# Mutations in a minibinder designed against FliS

The target was the flagellar protein FliS from the Bacillus cereus group: MGNFTSYNQAETNAMKLTMKMYQYAILHLKKVKHLYGECKFKEGEPHLIKAILIVTELSLQLTTEEQLKTQHKGNEELASLVEDLRNTYHYSLHVLEHVRVTKDIRNIDKVINSMSKLYKAFNGEDDQVEGQTQTENGNGAIQNV

The starting design was a 69-residue minibinder with four helices: MSRRERFLERLDSMTPEERRALADQAAALVERLGPEYAALRALLVRFFEDPDTPNEELARMIRARYARR

A model of the two together, with the target as the first chain:
């Protein structure tokens, strides 16, 4: 039985949900940095796996090449964004899997920074055409770590 | 500099108008997931927040969704 209120909020909330996924990935990876930096690998591993699962879900949400050709034919800007996001998520997963196997966190900031840049870029709610500074949106997610 | 690195650097230098256009395109991507996936995504995000949620269960939920593709 469909819920019209839930459906409408799901469309509005879809981008909010993606933003929370970026925030939670950053949160967990910062905990990995802290815990692995103290050699507390057992305590940190659940956070690393959670971040891997978050980025995996982000990657699976991307439109396939077939869907782009059928649903957004000729929209080269959208196709380019999808490829850039796919490359970013796949590189991030490669880095995080290496951290999982080796416990070497020297590249984990590259993933944290990638998720942070995506979060800031996609957060358009405070975006004003008056040329105001747009730096505030990382506060809640980053401060909670 | 790779394509990925150029993309990320561009994100840092976008004007507010460019950021809004990018955010609109990103919203279009998530819109195609449909309402049935919205409920599953909300459940997954709740588990993503909680460090004590069993990761094996999360992986199973994600794989089941992927297998239907």
């Amino acid at each position: 039985m469909g819920n019209f209120t839930s459906y409408n909020q799901a469309e509005t909330n879809a981008m909010k949900l993606t933003m929370k996924m970026y925030q939670y990935a950053i949160l967990h990876l910062k905990k990995v940095k802290h815990l692995y930096g103290e050699c507390k690998f057992k305590e940190g591993e659940p956070h690393l796996i959670k971040a891997i699962l978050i980025v995996t879900e982000l990657s699976l949400q991307l439109t396939t090449e077939e869907q782009l050709k059928t649903q957004h034919k000729g929209n080269e800007e959208l196709a380019s964004l999808v490829e850039d996001l796919r490359n970013t998520y796949h590189y991030s997963l490669h880095v995080l899997e290496h951290v999982r196997v080796t416990k070497d966190i020297r590249n984990i900031d590259k993933v944290i920074n990638s998720m942070s840049k995506l979060y800031k870029a996609f957060n358009g709610e405070d975006d004003q055409v008056e040329g105001q500074t747009q730096t505030e949106n990382g506060n809640g997610a980053i401060q909670n770590v | 500099m790779s394509r990925r690195e150029r993309f990320l650097e561009r994100l840092d230098s976008m004007t507010p108008e460019e950021r809004r256009a990018l955010a609109d395109q990103a919203a279009a991507l998530v819109e195609r997931l449909g309402p049935e996936y919205a409920a599953l995504r909300a459940l997954l995000v709740r588990f993503f927040e909680d460090p004590d949620t069993p990761n094996e269960e999360l992986a199973r939920m994600i794989r089941a969704r992927y297998a239907r593709r």

The site was mostly helical. Binder helices 1 and 2 covered a hydrophobic patch around target L81, L85, L118 and F122, bordered by the charged E77, D84 and K117. Helices 3 and 4 lay against target L17, M21 and Y24 and the stretch from P46 to Q61.

All structures and binding outcomes described here were computational predictions, not measurements. Each variant was built on the running best and compared with it.

## A26L + L33Q + R41K

A26L + L33Q + R41K was predicted to be strongly beneficial and became the running best. In helix 2, L26 placed a larger hydrophobic side chain against target M15 and F122, while Q33 added a hydrogen bond to target Q61. In helix 3, K41 kept arginine's hydrogen bond to target T18 but lost that to the A14 backbone. Fuller packing and polar pairing may both have helped, although no mutation was tested alone.

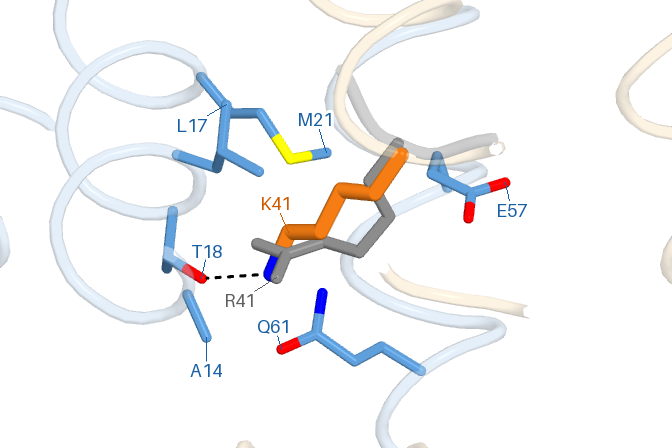
R41K near target A14, L17, T18 and Q61, with the old side chain gray, the new one orange and target residues blue. In every panel, a dashed line is a polar contact in that particular model; only those that persist from model to model count as bonds in the text.

## Y66A

Y66A was predicted to be beneficial and was carried forward. Alanine at this helix 4 position still touched target L60, suggesting that the aromatic ring was unnecessary. Binder E49 also regained a hydrogen bond to target Y24, but the contacts offered no clear explanation for the gain.

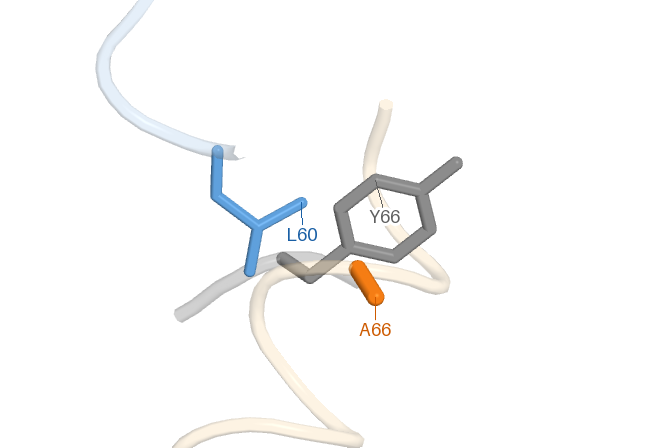
Y66A beside target L60.

## A21R

The prediction for A21R was neutral, leaving the running best unchanged. Alanine in helix 2 had made no stable contact, whereas arginine formed a salt bridge with target E77. Exposed salt bridges often contribute little, and hydrogen bonds lost by binder Q33 and R69 may have offset this one.

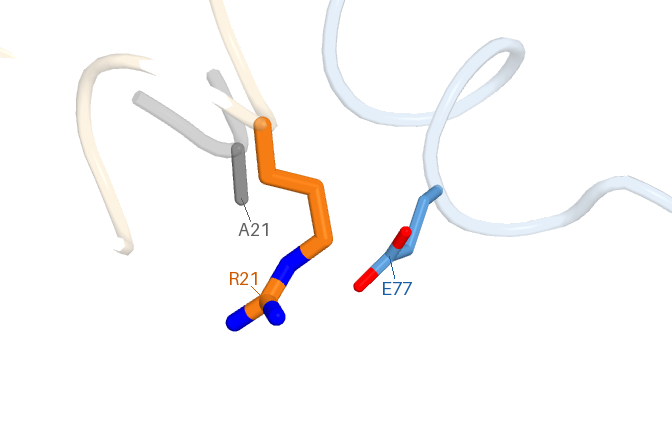
A21R beside target E77.

## A21R + Q25I + V30I + A38L

Together, A21R + Q25I + V30I + A38L were predicted to be beneficial, and all four entered the running best. R21 again paired with target E77. Further along helix 2, I25 reached beyond target E77 to L78 and L81, and I30 exchanged target M15 for T18 while keeping A14. In helix 3, L38 also settled against target A14. Since A21R alone had been neutral, the added hydrophobic packing was the likelier cause.

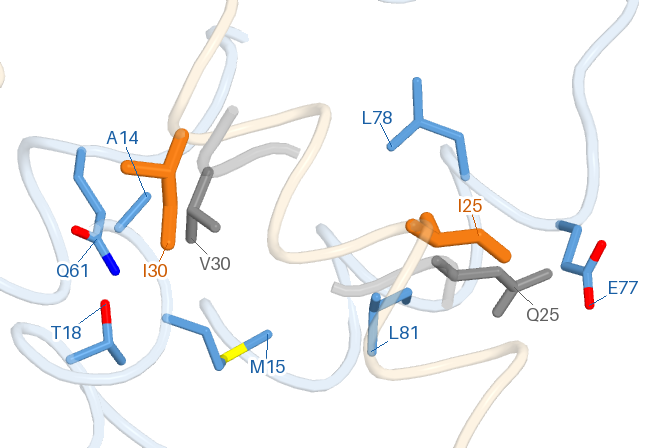
Q25I and V30I among target A14, M15, T18, E77, L78 and L81.

## E9D + Y37W + L43E

E9D + Y37W + L43E was predicted to be deleterious. Y37 in helix 3 had hydrogen-bonded to target E57 and Q61, but tryptophan only grazed E57. Binder positions 9 and 43 made little or no contact in either design, pointing to the lost bonds as a probable cause.

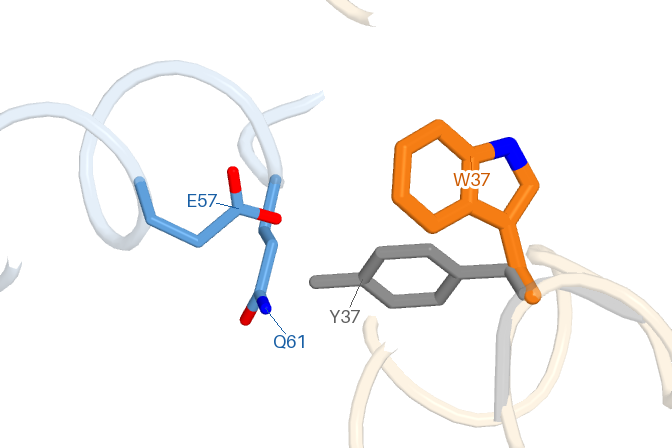
Y37W beside target E57 and Q61.

## L8R + L29K + L38D + R65L

For L8R + L29K + L38D + R65L, the prediction was strongly deleterious, with no reliable binding pose. Charges replaced leucines that had rested on target S114 and K117, L62 and L78, and A14, respectively. R65L removed the salt-bridge partner of target E57. Burying charge against nonpolar residues plausibly contributed.

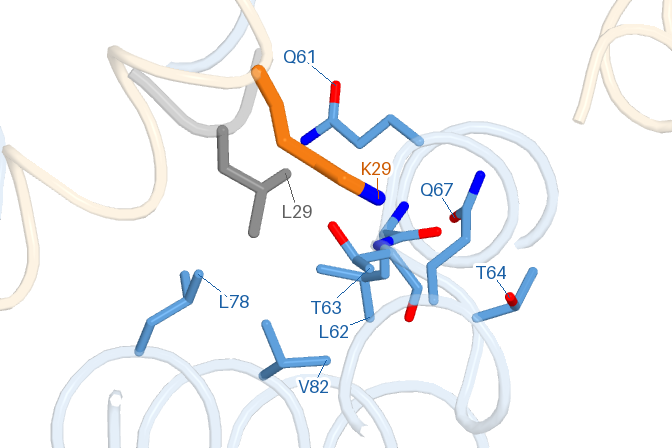
L29K superimposed on the earlier pose, near target L62, L78 and V82.

## Y37W

On its own, Y37W was predicted to be deleterious. Tryptophan still lay against target Q61 but formed neither of tyrosine's hydrogen bonds to E57 and Q61. This polar patch appeared to suit a phenolic hydroxyl better than a bulkier indole.

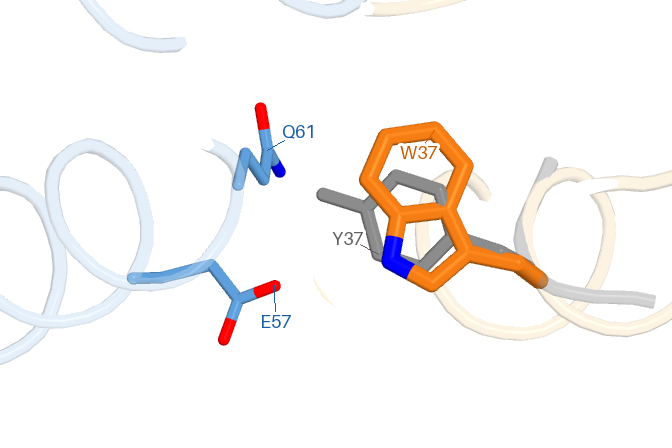
Y37W with target E57 and Q61.

## R21E + L26I + F48Y + N55V

R21E + L26I + F48Y + N55V had a deleterious predicted effect. E21 gave up the salt bridge to target E77, and V55 in helix 4 lost a hydrogen bond to the target P46 backbone. Y48 in helix 3 gained target Y24 but lost L53 and E57, while I26 kept leucine's partners and added target L85. The new packing apparently did not repay the losses.

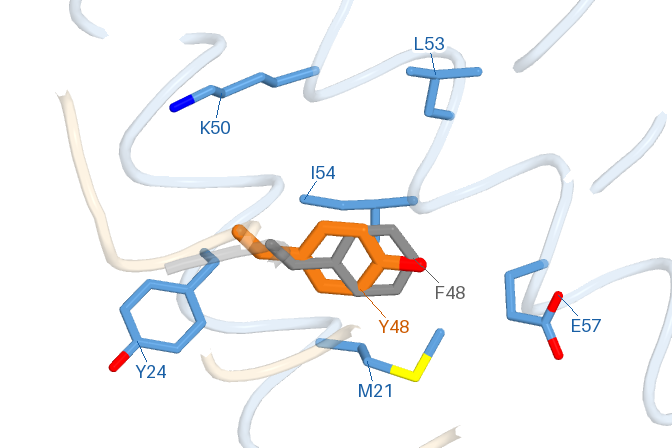
F48Y among target M21, Y24, L53, I54 and E57.

## R4G + A23F + V45W + T53Q

R4G + A23F + V45W + T53Q was predicted to be strongly deleterious, and the pose shifted. W45 in helix 3 lost valine's contacts with target M21 and Y24 and reached K16, perhaps because it was too large to fit. G4 surrendered packing against target T88 and Y91 and may have destabilized helix 1. F23 gained firmer contact with target M15 and F122, and Q53 preserved a backbone hydrogen bond to target K50.

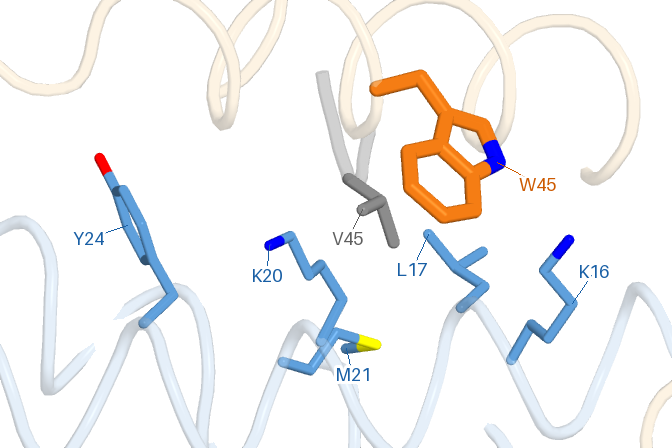
V45W among target K16, L17, K20, M21 and Y24.

## R4Y + L11W + A42L + F48M

The variant R4Y + L11W + A42L + F48M was also predicted to be strongly deleterious. In helix 1, W11 occupied target L81 and L85, which binder F7 relinquished, suggesting that the indole crowded its neighbor. M48 lost target L53, and L42 stayed on target L17. Y4 gained a hydrogen bond to target S92 without rescuing the variant.

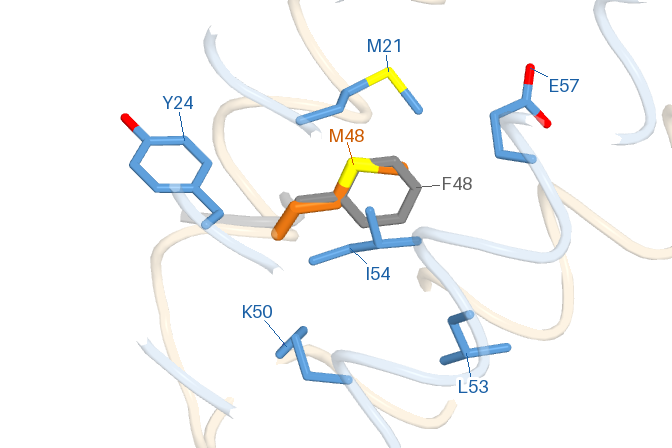
F48M among target M21, L53, I54 and E57.

## F7Y + L26V + L38S + F48E

F7Y + L26V + L38S + F48E gave a strongly deleterious prediction and no dependable pose. Each mutation shrank a hydrophobic contact residue or made it more polar. In the earlier pose, Y7 would have brought a hydroxyl among target leucines, and E48 a like charge near target E57, though neither effect was isolated.

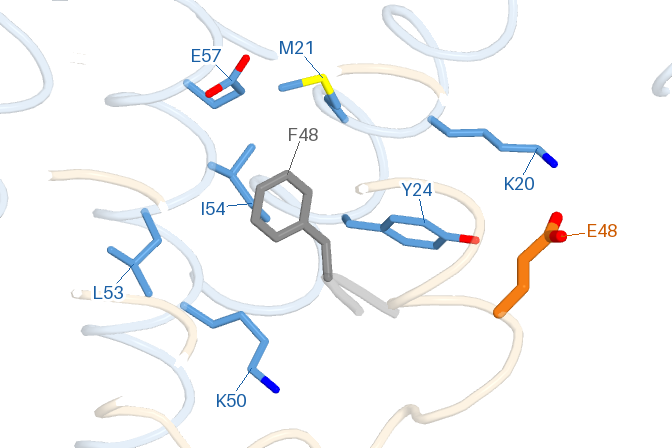
F48E overlaid on the earlier pose, near target M21, L53, I54 and E57.

## L29V + R32Y + I62L + R65E

L29V + R32Y + I62L + R65E was predicted to be highly deleterious. In helix 4, L62 lost contact with target L53 and T56, and E65 with target E57 and L60, possibly through charge repulsion. In helix 2, Y32 traded hydrogen bonds to target T63 and H72 for contact with Q71, whereas V29 retained leucine's partners.

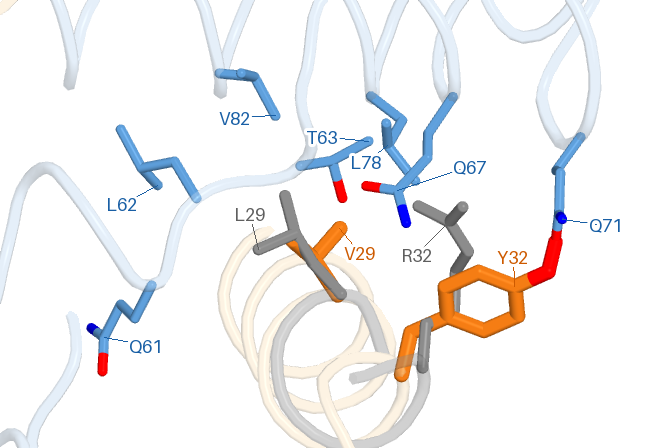
L29V and R32Y near target L62, T63, Q71 and L78.

## Y37W + L43E + A64E

The predicted effect of Y37W + L43E + A64E was deleterious. Neither glutamate engaged the target, and W37 again lacked the hydrogen bonds to target E57 and Q61. The resemblance to Y37W alone suggested that this mutation was sufficient to explain the result.

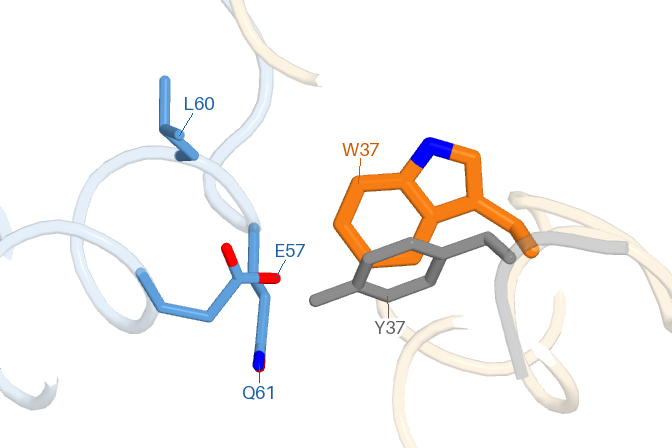
Y37W near target E57, L60 and Q61.

## A27Y + R32S + D50W

A27Y + R32S + D50W was predicted to be strongly deleterious. The short S32 lost arginine's hydrogen bonds to target T63 and H72. Y27 in helix 2 added contact with target E11 and M15, and the loop residue W50 kept its backbone bond to target K50. Losing R32 was a plausible cause, although either new aromatic could have contributed.

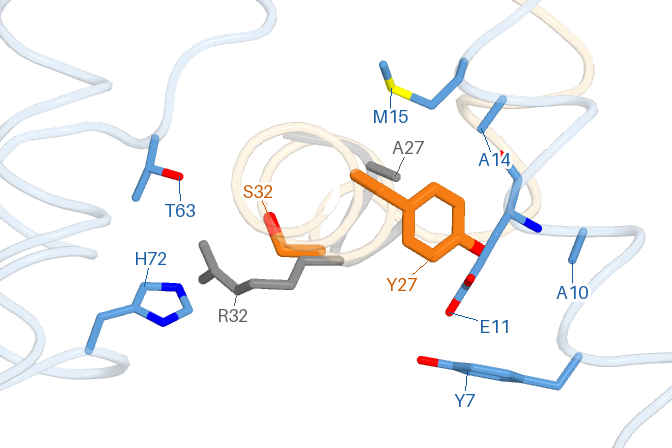
A27Y and R32S near target E11, M15, T63 and H72.

## F7K + L11I + I62T

With F7K + L11I + I62T, the prediction was strongly deleterious, and the binder could not be placed reliably. F7 had nestled among target L81, L85 and L118, probably a poor environment for lysine. L11I reshaped the adjacent hydrophobic residue, and I62T reduced the nonpolar surface available to target L53.

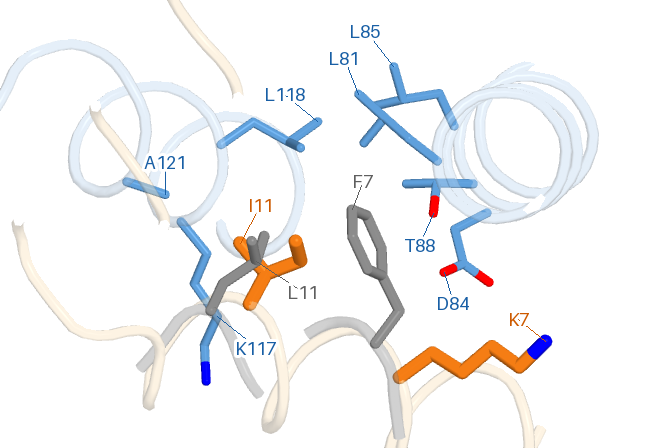
F7K and L11I superimposed on the earlier pose, near target L81, L85, L118 and A121.

## D12N + F48R + D50M + P51Y

D12N + F48R + D50M + P51Y was predicted to be highly deleterious, leaving the pose uncertain. D12N removed the helix 1 charge that had paired with target K117, and F48R introduced one where phenylalanine had met target M21, L53 and I54. The loop mutations may also have disturbed the backbone bond to target K50.

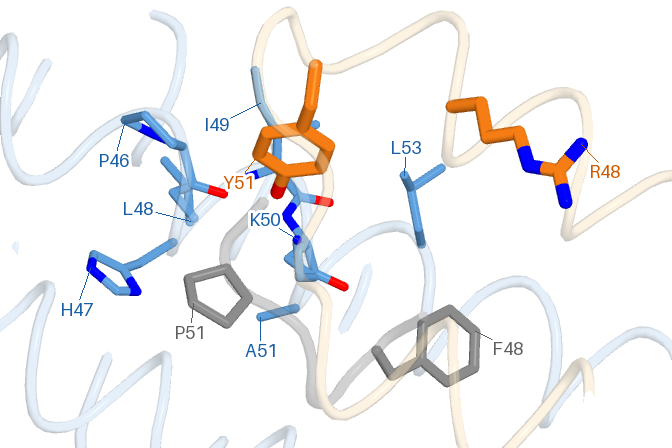
F48R and P51Y overlaid on the earlier pose, near target H47, K50 and L53.

## L8W + L22M + L58M + R69E

L8W + L22M + L58M + R69E had a strongly deleterious predicted effect. M58 in helix 4 lost target L53, and the terminal E69 could not donate arginine's hydrogen bonds to the target backbone at L60 and L62. W8 reached target T88 and L118, possibly displacing binder L11 from the latter. M22 kept leucine's contacts with target L81 and F122.

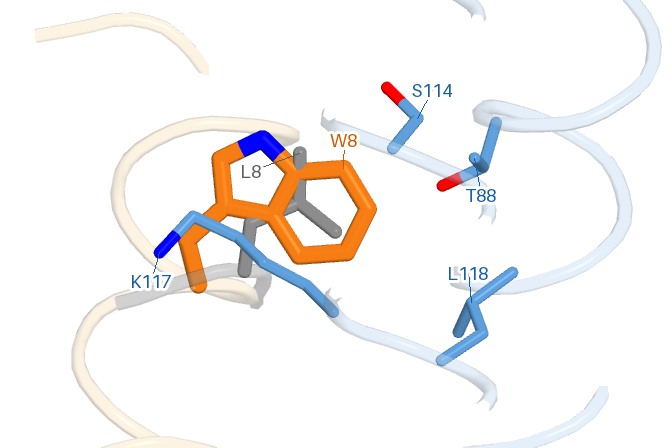
L8W among target T88, S114, K117 and L118.

## A21R + Q25I + A26L + V30I + L33Q + A38L + R41K + Y66A

The best design overall carried these eight mutations, together predicted to be strongly beneficial relative to the start: MSRRERFLERLDSMTPEERRRLADILAALIERQGPEYLALKALLVRFFEDPDTPNEELARMIRARAARR

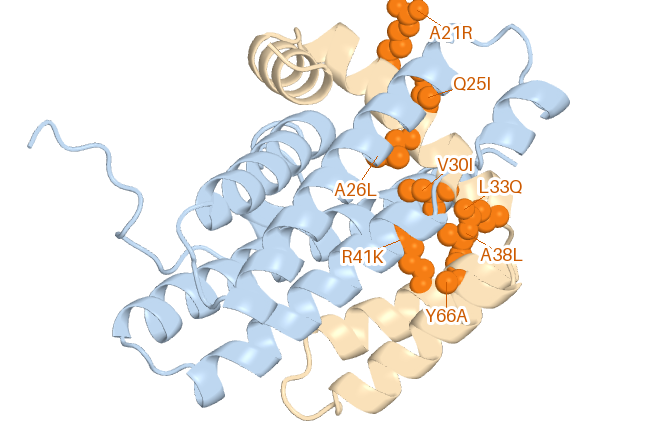
The final complex, with the target pale blue, the binder pale orange and the mutated side chains as orange spheres.

The predictions favored hydrophobic side chains of matched size: binder F7 and L11 around target L118; L22, I25, L26 and L29 across target L78, L81 and F122; I30 and L38 on target A14; and V45, F48, L58 and I62 across target M21 and L53. Alanine was preferred to tyrosine at binder position 66.

Around this packing, they favored hydrogen-bond donors at binder R32, Q33, Y37, K41 and R69, and complementary charges at D12 and R65. Tyrosine at 37 had the most direct support, since most other positions changed only in combination. The patterns to avoid were charge at hydrophobic contacts, especially binder positions 7 and 48, tryptophan at 8, 11, 37 or 45, and loss of the arginines at 32, 65 and 69.